Side-chain substitutions in a minibinder for a recombinase

The target is a bacterial protein containing a resolvase/invertase-type recombinase catalytic domain: MKAYFYCRVAHDDSFSLEQQAAKLRRYAEQAGYTIVGVAAEHGSGLTLDRPALQELTEAVLAGKVDVVLVNSLDRLGRDWGMTKQYIDLLTEHKVKLLCVRERMMIDSSSFSPFFT

The starting binder has 69 residues: SRSFFDFFSEFMERLKYEDPERVYRDLLREFRGYLRRNGISPKEAERFLRIFLDFFRDQIRDILRKNAR

Predicted starting complex, target first:
Amino acid sequence: MKAYFYCRVAHDDSFSLEQQAAKLRRYAEQAGYTIVGVAAEHGSGLTLDRPALQELTEAVLAGKVDVVLVNSLDRLGRDWGMTKQYIDLLTEHKVKLLCVRERMMIDSSSFSPFFT
Amino acid sequence: SRSFFDFFSEFMERLKYEDPERVYRDLLREFRGYLRRNGISPKEAERFLRIFLDFFRDQIRDILRKNAR
Repeated sequence: MKAYFYCRVAHDDSFSLEQQAAKLRRYAEQAGYTIVGVAAEHGSGLTLDRPALQELTEAVLAGKVDVVLVNSLDRLGRDWGMTKQYIDLLTEHKVKLLCVRERMMIDSSSFSPFFT
Repeated sequence: SRSFFDFFSEFMERLKYEDPERVYRDLLREFRGYLRRNGISPKEAERFLRIFLDFFRDQIRDILRKNAR
């Protein structure tokens, strides 16, 4: 499976982009995923207008991604409406979202636990 | 049939106008129906619901403040 990482810190977040990426890499390697990209940025979770998120989106639209890894769902967004909109985009392109901290795999119709 | 995410979106919208206790009860009822259809254990279902409520707690709090006026 082709995995793309997305990492984000807000102004007041207590852990670094490097720590997020390292955690995601450990999970991807254990799962046997091929890492095809990493998008990392400082930005607000209250908007989808984020340059690194746009890079991820371009890769998704190009069919280069099977799964997106985030440390937790709140890295993707903090507004439910916008977050669901992005999950819907991923599902439309047959891309699943893994929230590694919560051990939760998501698409627009369901979620399920995963174990590693 | 409706997904959990459709129920959660309805929950967030109904919190704007309706009694929060009623809206929460309806979410739990819909979630239990989802559980039966998808074979998710009651323990994992409760965990996922708590995770979603926590992720959007600030948004929920802001909605509830506006509804109380």

The site on the target combines hydrophobic side chains, including Leu73, Trp80, Met104 and Phe111, with the charged Asp74, Arg78, Asp79 and Glu102. The binder meets it mainly through helices 1 and 3. All structures and outcomes here are computed from modelled interfaces, and none is measured.

1. Q: What happens on changing the binder's Phe55 to Val, in helix 3? A: The variant ranks better and becomes the current lead. Phenylalanine lies against the target's Ser72, Leu73, Asp74 and Glu102, while valine keeps Leu73 and Asp74. The binder's Arg47 also gains a hydrogen bond to the backbone of target Arg103, though their positive charges draw close. This partly polar patch may suit a smaller side chain.

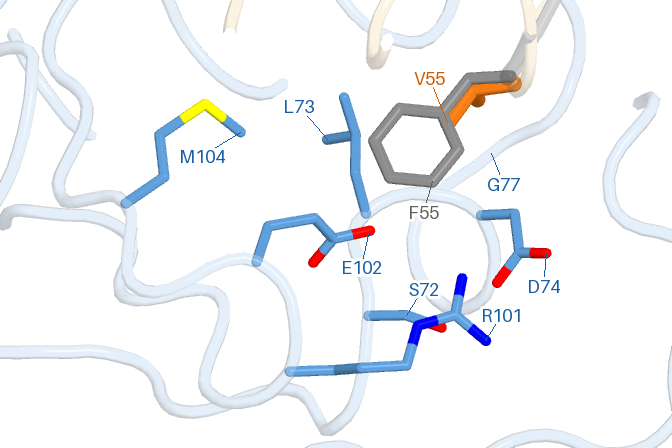
Phe55 to Val, with the old side chain gray, the new one orange, and target residues including Leu73, Asp74 and Glu102 blue. Dashes in these pictures mark polar contacts in a single prediction; the text goes by what most predictions agree on, which may be fewer bonds.

2. Q: How does Ser9 to Trp fare in helix 1? A: It brings a predicted loss. Serine hydrogen-bonds to the target's Trp80, whereas tryptophan only rests against it. Bulk seems a poor exchange for that bond.

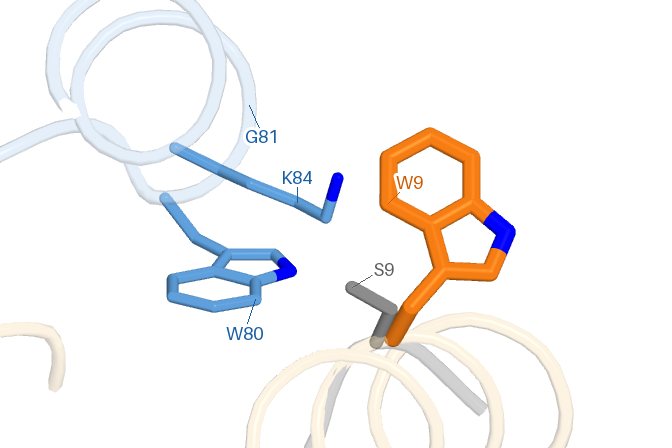
Ser9 to Trp, with target Trp80, Gly81 and Lys84.

3. Q: What about Met12 to Leu in helix 1, together with Ile40 to Leu in a loop? A: The pair is predicted to be tolerated, leaving the current lead in place. Leucine preserves methionine's hydrophobic contact with target Trp80, and Leu40 reaches target Pro113, with no net benefit.

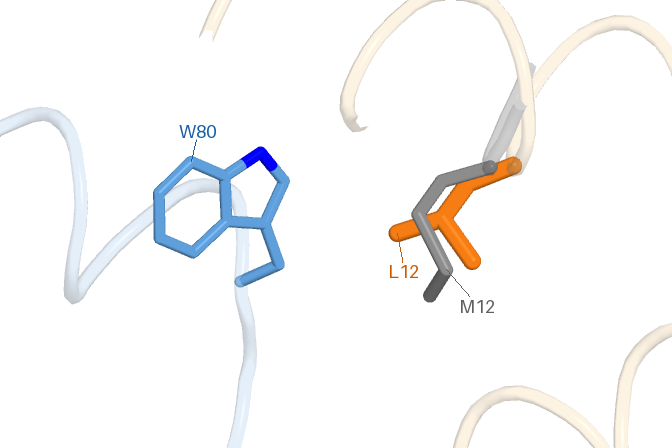
Met12 to Leu, beside target Trp80.

4. Q: Suppose helix 3 takes both Glu44 to Tyr and Phe56 to Ser? A: This comes out behind in the prediction. Phe56 covers the target's Arg78, Asp79, Trp80 and Thr83, but serine only grazes Trp80. Position 44 gives up just a faint contact with target Pro113. The missing ring is the likelier cause, though the substitutions are not separated.

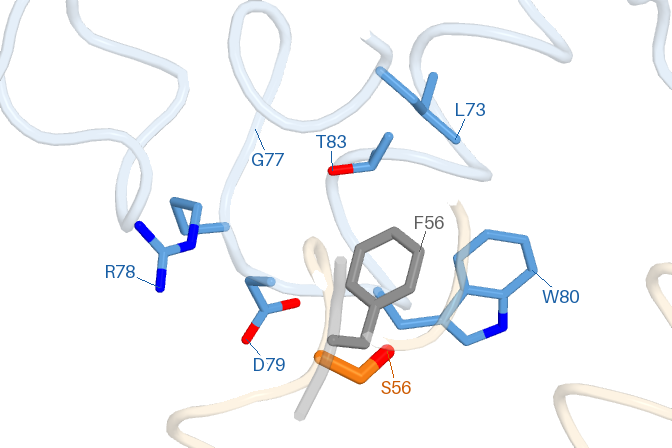
Phe56 to Ser, with target residues including Arg78, Asp79, Trp80 and Thr83.

5. Q: What follows from Phe7 to Ile in helix 1, plus Arg69 to Gln at the binder's end? A: There is a predicted gain, and both enter the current lead. Neither position holds a steady contact with the target before or after, so the contacts do not explain the gain, and neither substitution can be credited alone.

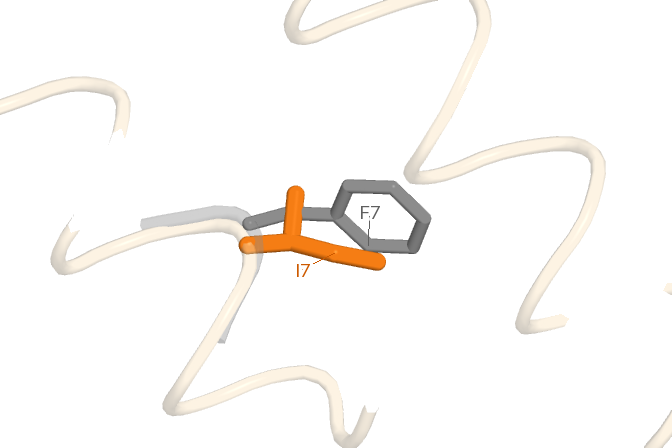
Phe7 to Ile, with no target residue near enough to draw.

6. Q: Where does Phe31 to Tyr, in helix 2, rank? A: About level, so it is not kept. Phenylalanine leans on target Phe111, while tyrosine has no steady partner on the target. That contact appears dispensable.

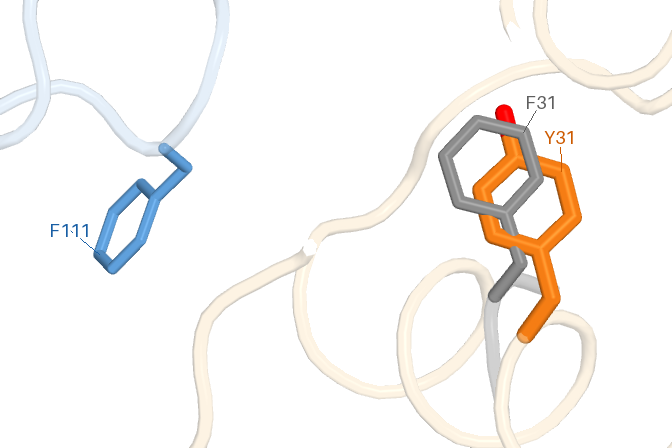
Phe31 to Tyr, with target Phe111.

7. Q: What comes of Phe4 to Met in helix 1 with Ile51 to Gln in helix 3? A: The predicted loss is large. Phe4 sits against target Phe111, and Ile51 against target Glu102 and Met104; their replacements merely brush Phe111 and Glu102. The binder shifts, and its Phe52 leaves target Leu73. Weakening two hydrophobic contacts at once may unseat it.

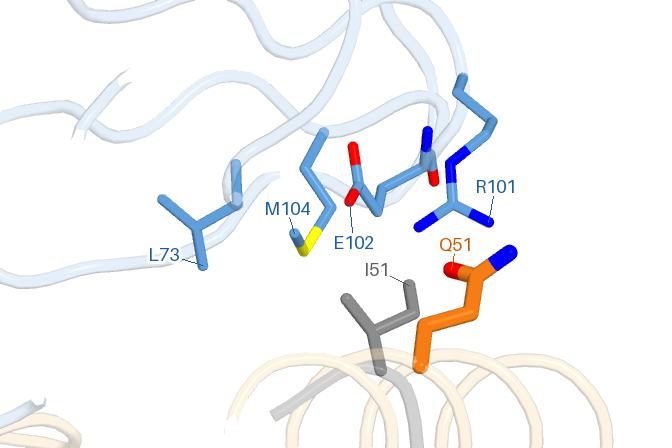
Ile51 to Gln, with target Leu73, Arg101, Glu102 and Met104.

8. Q: And Phe4 to Met paired with Asp58 to Trp, in helix 3? A: This variant ranks worse. Methionine holds on to target Phe111 here, but tryptophan replaces a salt bridge to target Arg78 with a glancing touch. This trial alone cannot apportion the cost.

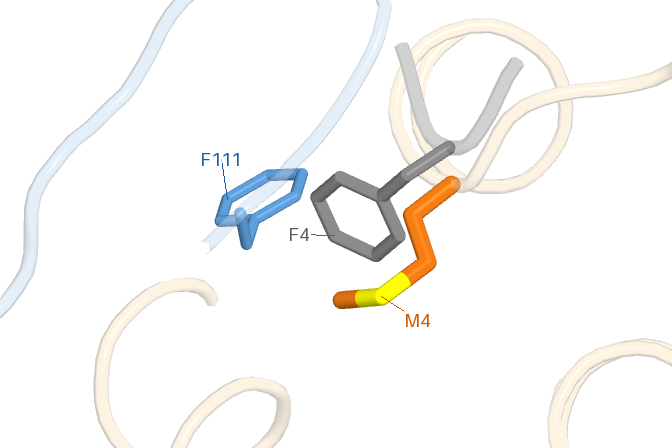
Phe4 to Met, beside target Phe111.

9. Q: How does helix 3 take Phe48 to Val? A: The prediction hardly moves, and the current lead keeps Phe48. Valine still meets the target's Met104 and Phe111 but loses Ser112 and Pro113, suggesting that the ring's extra reach adds little.

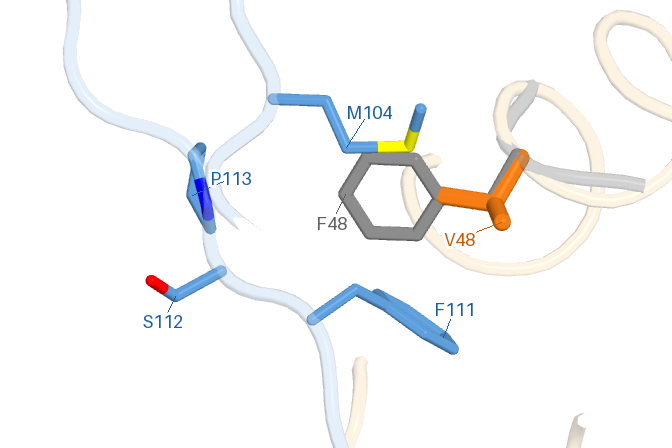
Phe48 to Val, with target Met104, Phe111, Ser112 and Pro113.

10. Q: What does Asp58 to Trp do by itself? A: It is predicted to be tolerated, but is not carried forward. The salt bridge to target Arg78 disappears again, so it seems inessential. The loss in trial 8 therefore points to Phe4 to Met, alone or in combination.

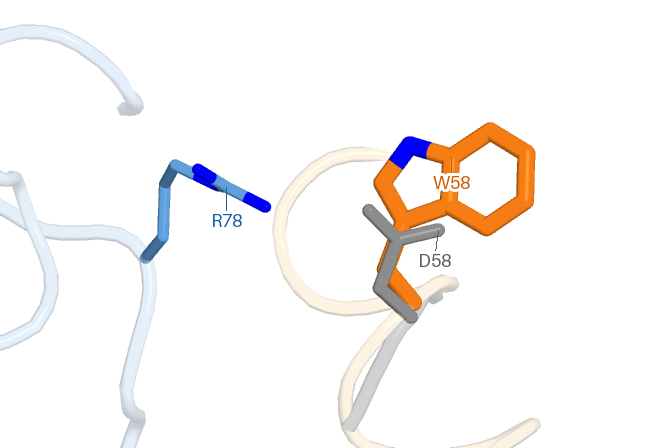
Asp58 to Trp, beside target Arg78.

11. Q: What is the effect of Phe56 to Trp in helix 3? A: It is predicted to be damaging. Tryptophan retains phenylalanine's partners and adds the target's Leu73 and Gly77, so lost contacts are not the explanation. Together with the serine variant, this hints that phenylalanine has the shape this spot prefers.

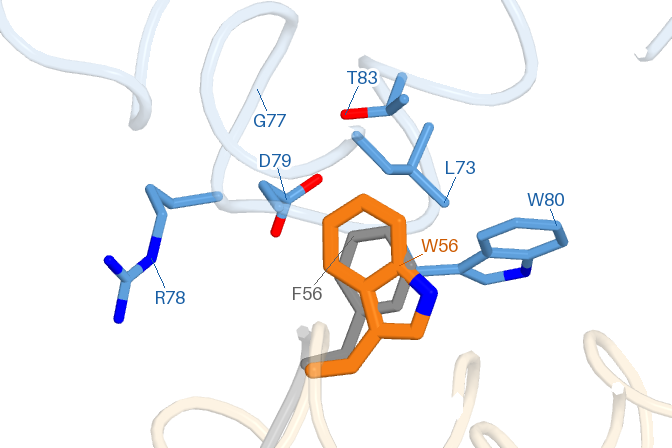
Phe56 to Trp, with target residues including Leu73, Gly77 and Trp80.

12. Q: How does Val55 to Ala compare? A: It ranks about the same, and valine stays. Alanine keeps target Leu73 and lets go of Asp74, while the binder's neighboring Phe56 picks up Leu73. Both small side chains seem to fit here.

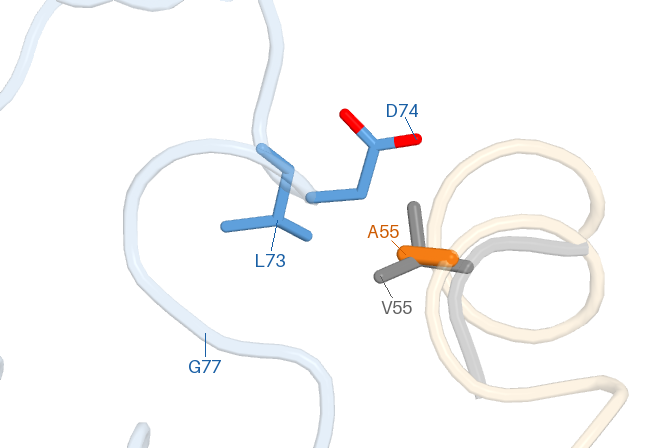
Val55 to Ala, with target Leu73, Asp74 and Gly77.

13. Q: What of the loop substitution Ile40 to Leu on its own? A: The prediction is essentially unchanged, and the current lead stands. Isoleucine only skims target Phe111 and leucine makes no steady contact, so little seems at stake.

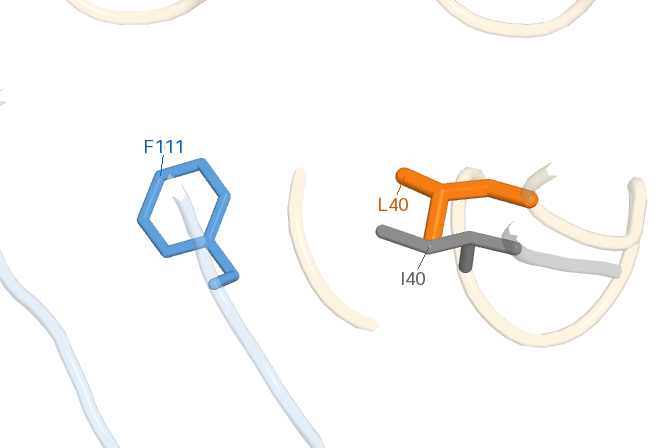
Ile40 to Leu, with target Phe111.

14. Q: What does Leu35 to Ile bring in helix 2? A: Neither a predicted gain nor a loss, so it is set aside. These similarly hydrophobic side chains both lack a lasting contact with the target.

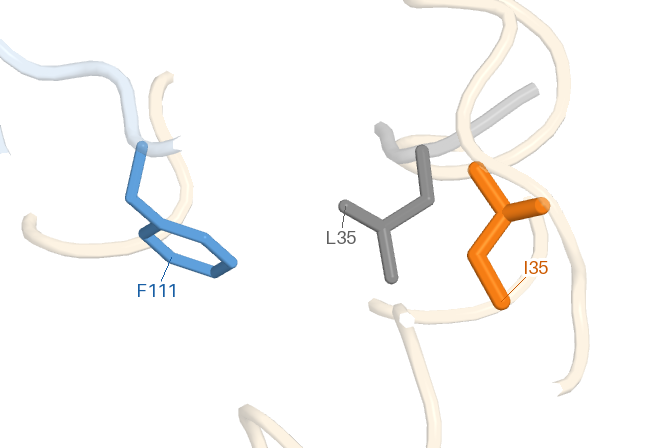
Leu35 to Ile, with target Phe111.

15. Q: Suppose helix 3 takes Arg47 to Glu and Phe52 to Pro? A: The variant falls far behind in the prediction. Arg47 hydrogen-bonds to the target backbone at Glu102 and Arg103, and Phe52 nestles among target Leu73, Trp80 and Met104. The variant cannot be placed reliably, so its contacts are unknown. Glutamate's side chain cannot donate those bonds, and proline removes the aromatic ring and tends to break helices; either could be responsible.

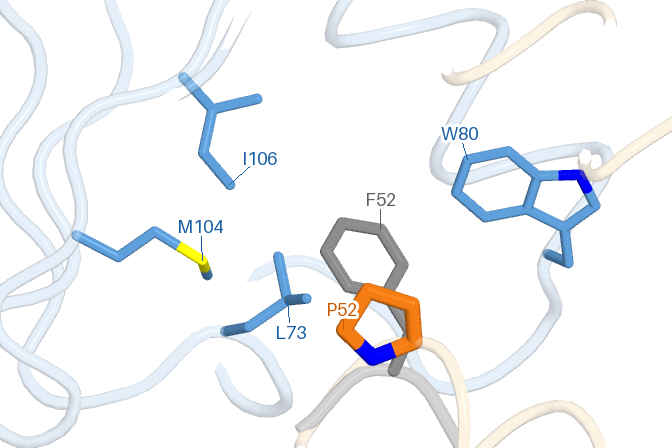
Phe52 to Pro, laid onto the earlier design's pose, with target Leu73, Trp80, Met104 and Ile106.

16. Q: How does Ala45 to Gly fare in helix 3? A: It comes out ahead in the prediction and joins the current lead. Neither residue steadily touches the target, and the binder's Arg47 comes close to the like-charged target Arg103. Neither observation explains the gain, particularly as glycine usually destabilizes helices.

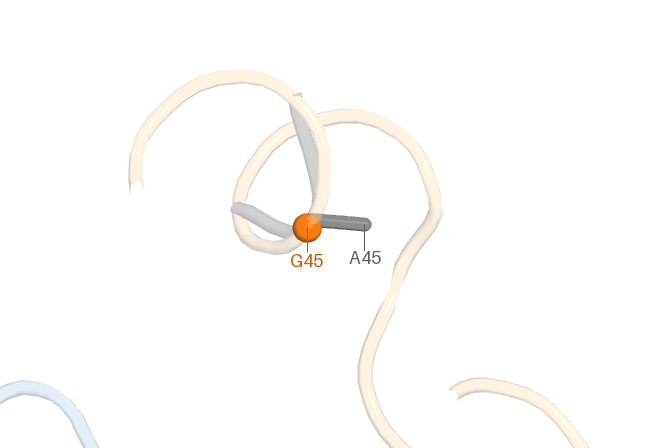
Ala45 to Gly, with no target residue near enough to draw.

17. Q: What happens with Phe8 to Ile in helix 1? A: It ranks worse and is dropped. Both side chains touch target Trp80, but a flat ring may match it better than a branched chain. The binder's Arg47 also loses its hydrogen bond to the backbone of target Arg103.

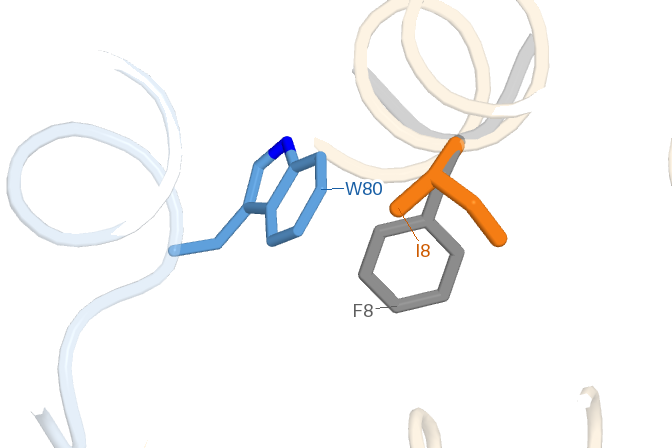
Phe8 to Ile, beside target Trp80.

The best design overall carries Phe7 to Ile, Ala45 to Gly, Phe55 to Val and Arg69 to Gln. It ranks far better than the start, and its interface is predicted with confidence.

Its sequence is: SRSFFDIFSEFMERLKYEDPERVYRDLLREFRGYLRRNGISPKEGERFLRIFLDVFRDQIRDILRKNAQ

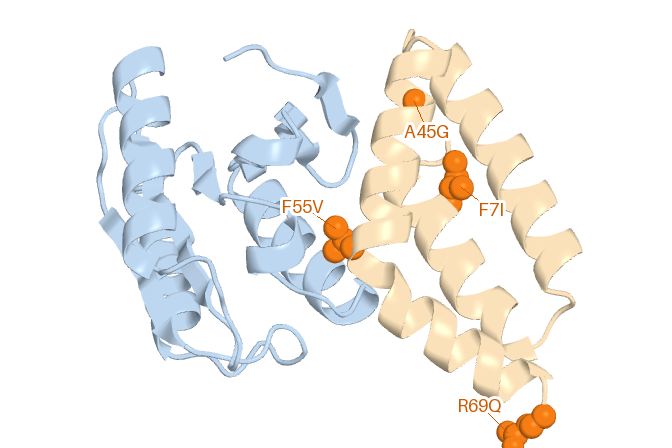
The final complex, with the target pale blue, the binder pale orange, and side chains that differ from the start as orange spheres.

What does this target want from a binder? The predictions favor a hydrophobic face with well-fitted rings: binder Phe8 and Phe56 against target Trp80, and probably Phe4 against target Phe111. Binder Ile51 and Phe52 cover target Met104 and look important, though they are changed only in paired substitutions. Binder Phe5 and Gln59 also meet Trp80 but go untested.

Among the binder's polar residues, the predictions favor keeping Ser9 for its hydrogen bond and, less certainly, Arg47 for its bonds to the target backbone. They prefer a small side chain at position 55 and allow some latitude at 12, 31, 35, 40, 48 and 58. They disfavor tryptophan at 9 or 56 and isoleucine at 8, and the paired trials caution against polar residues at 51 or 56 and proline at 52.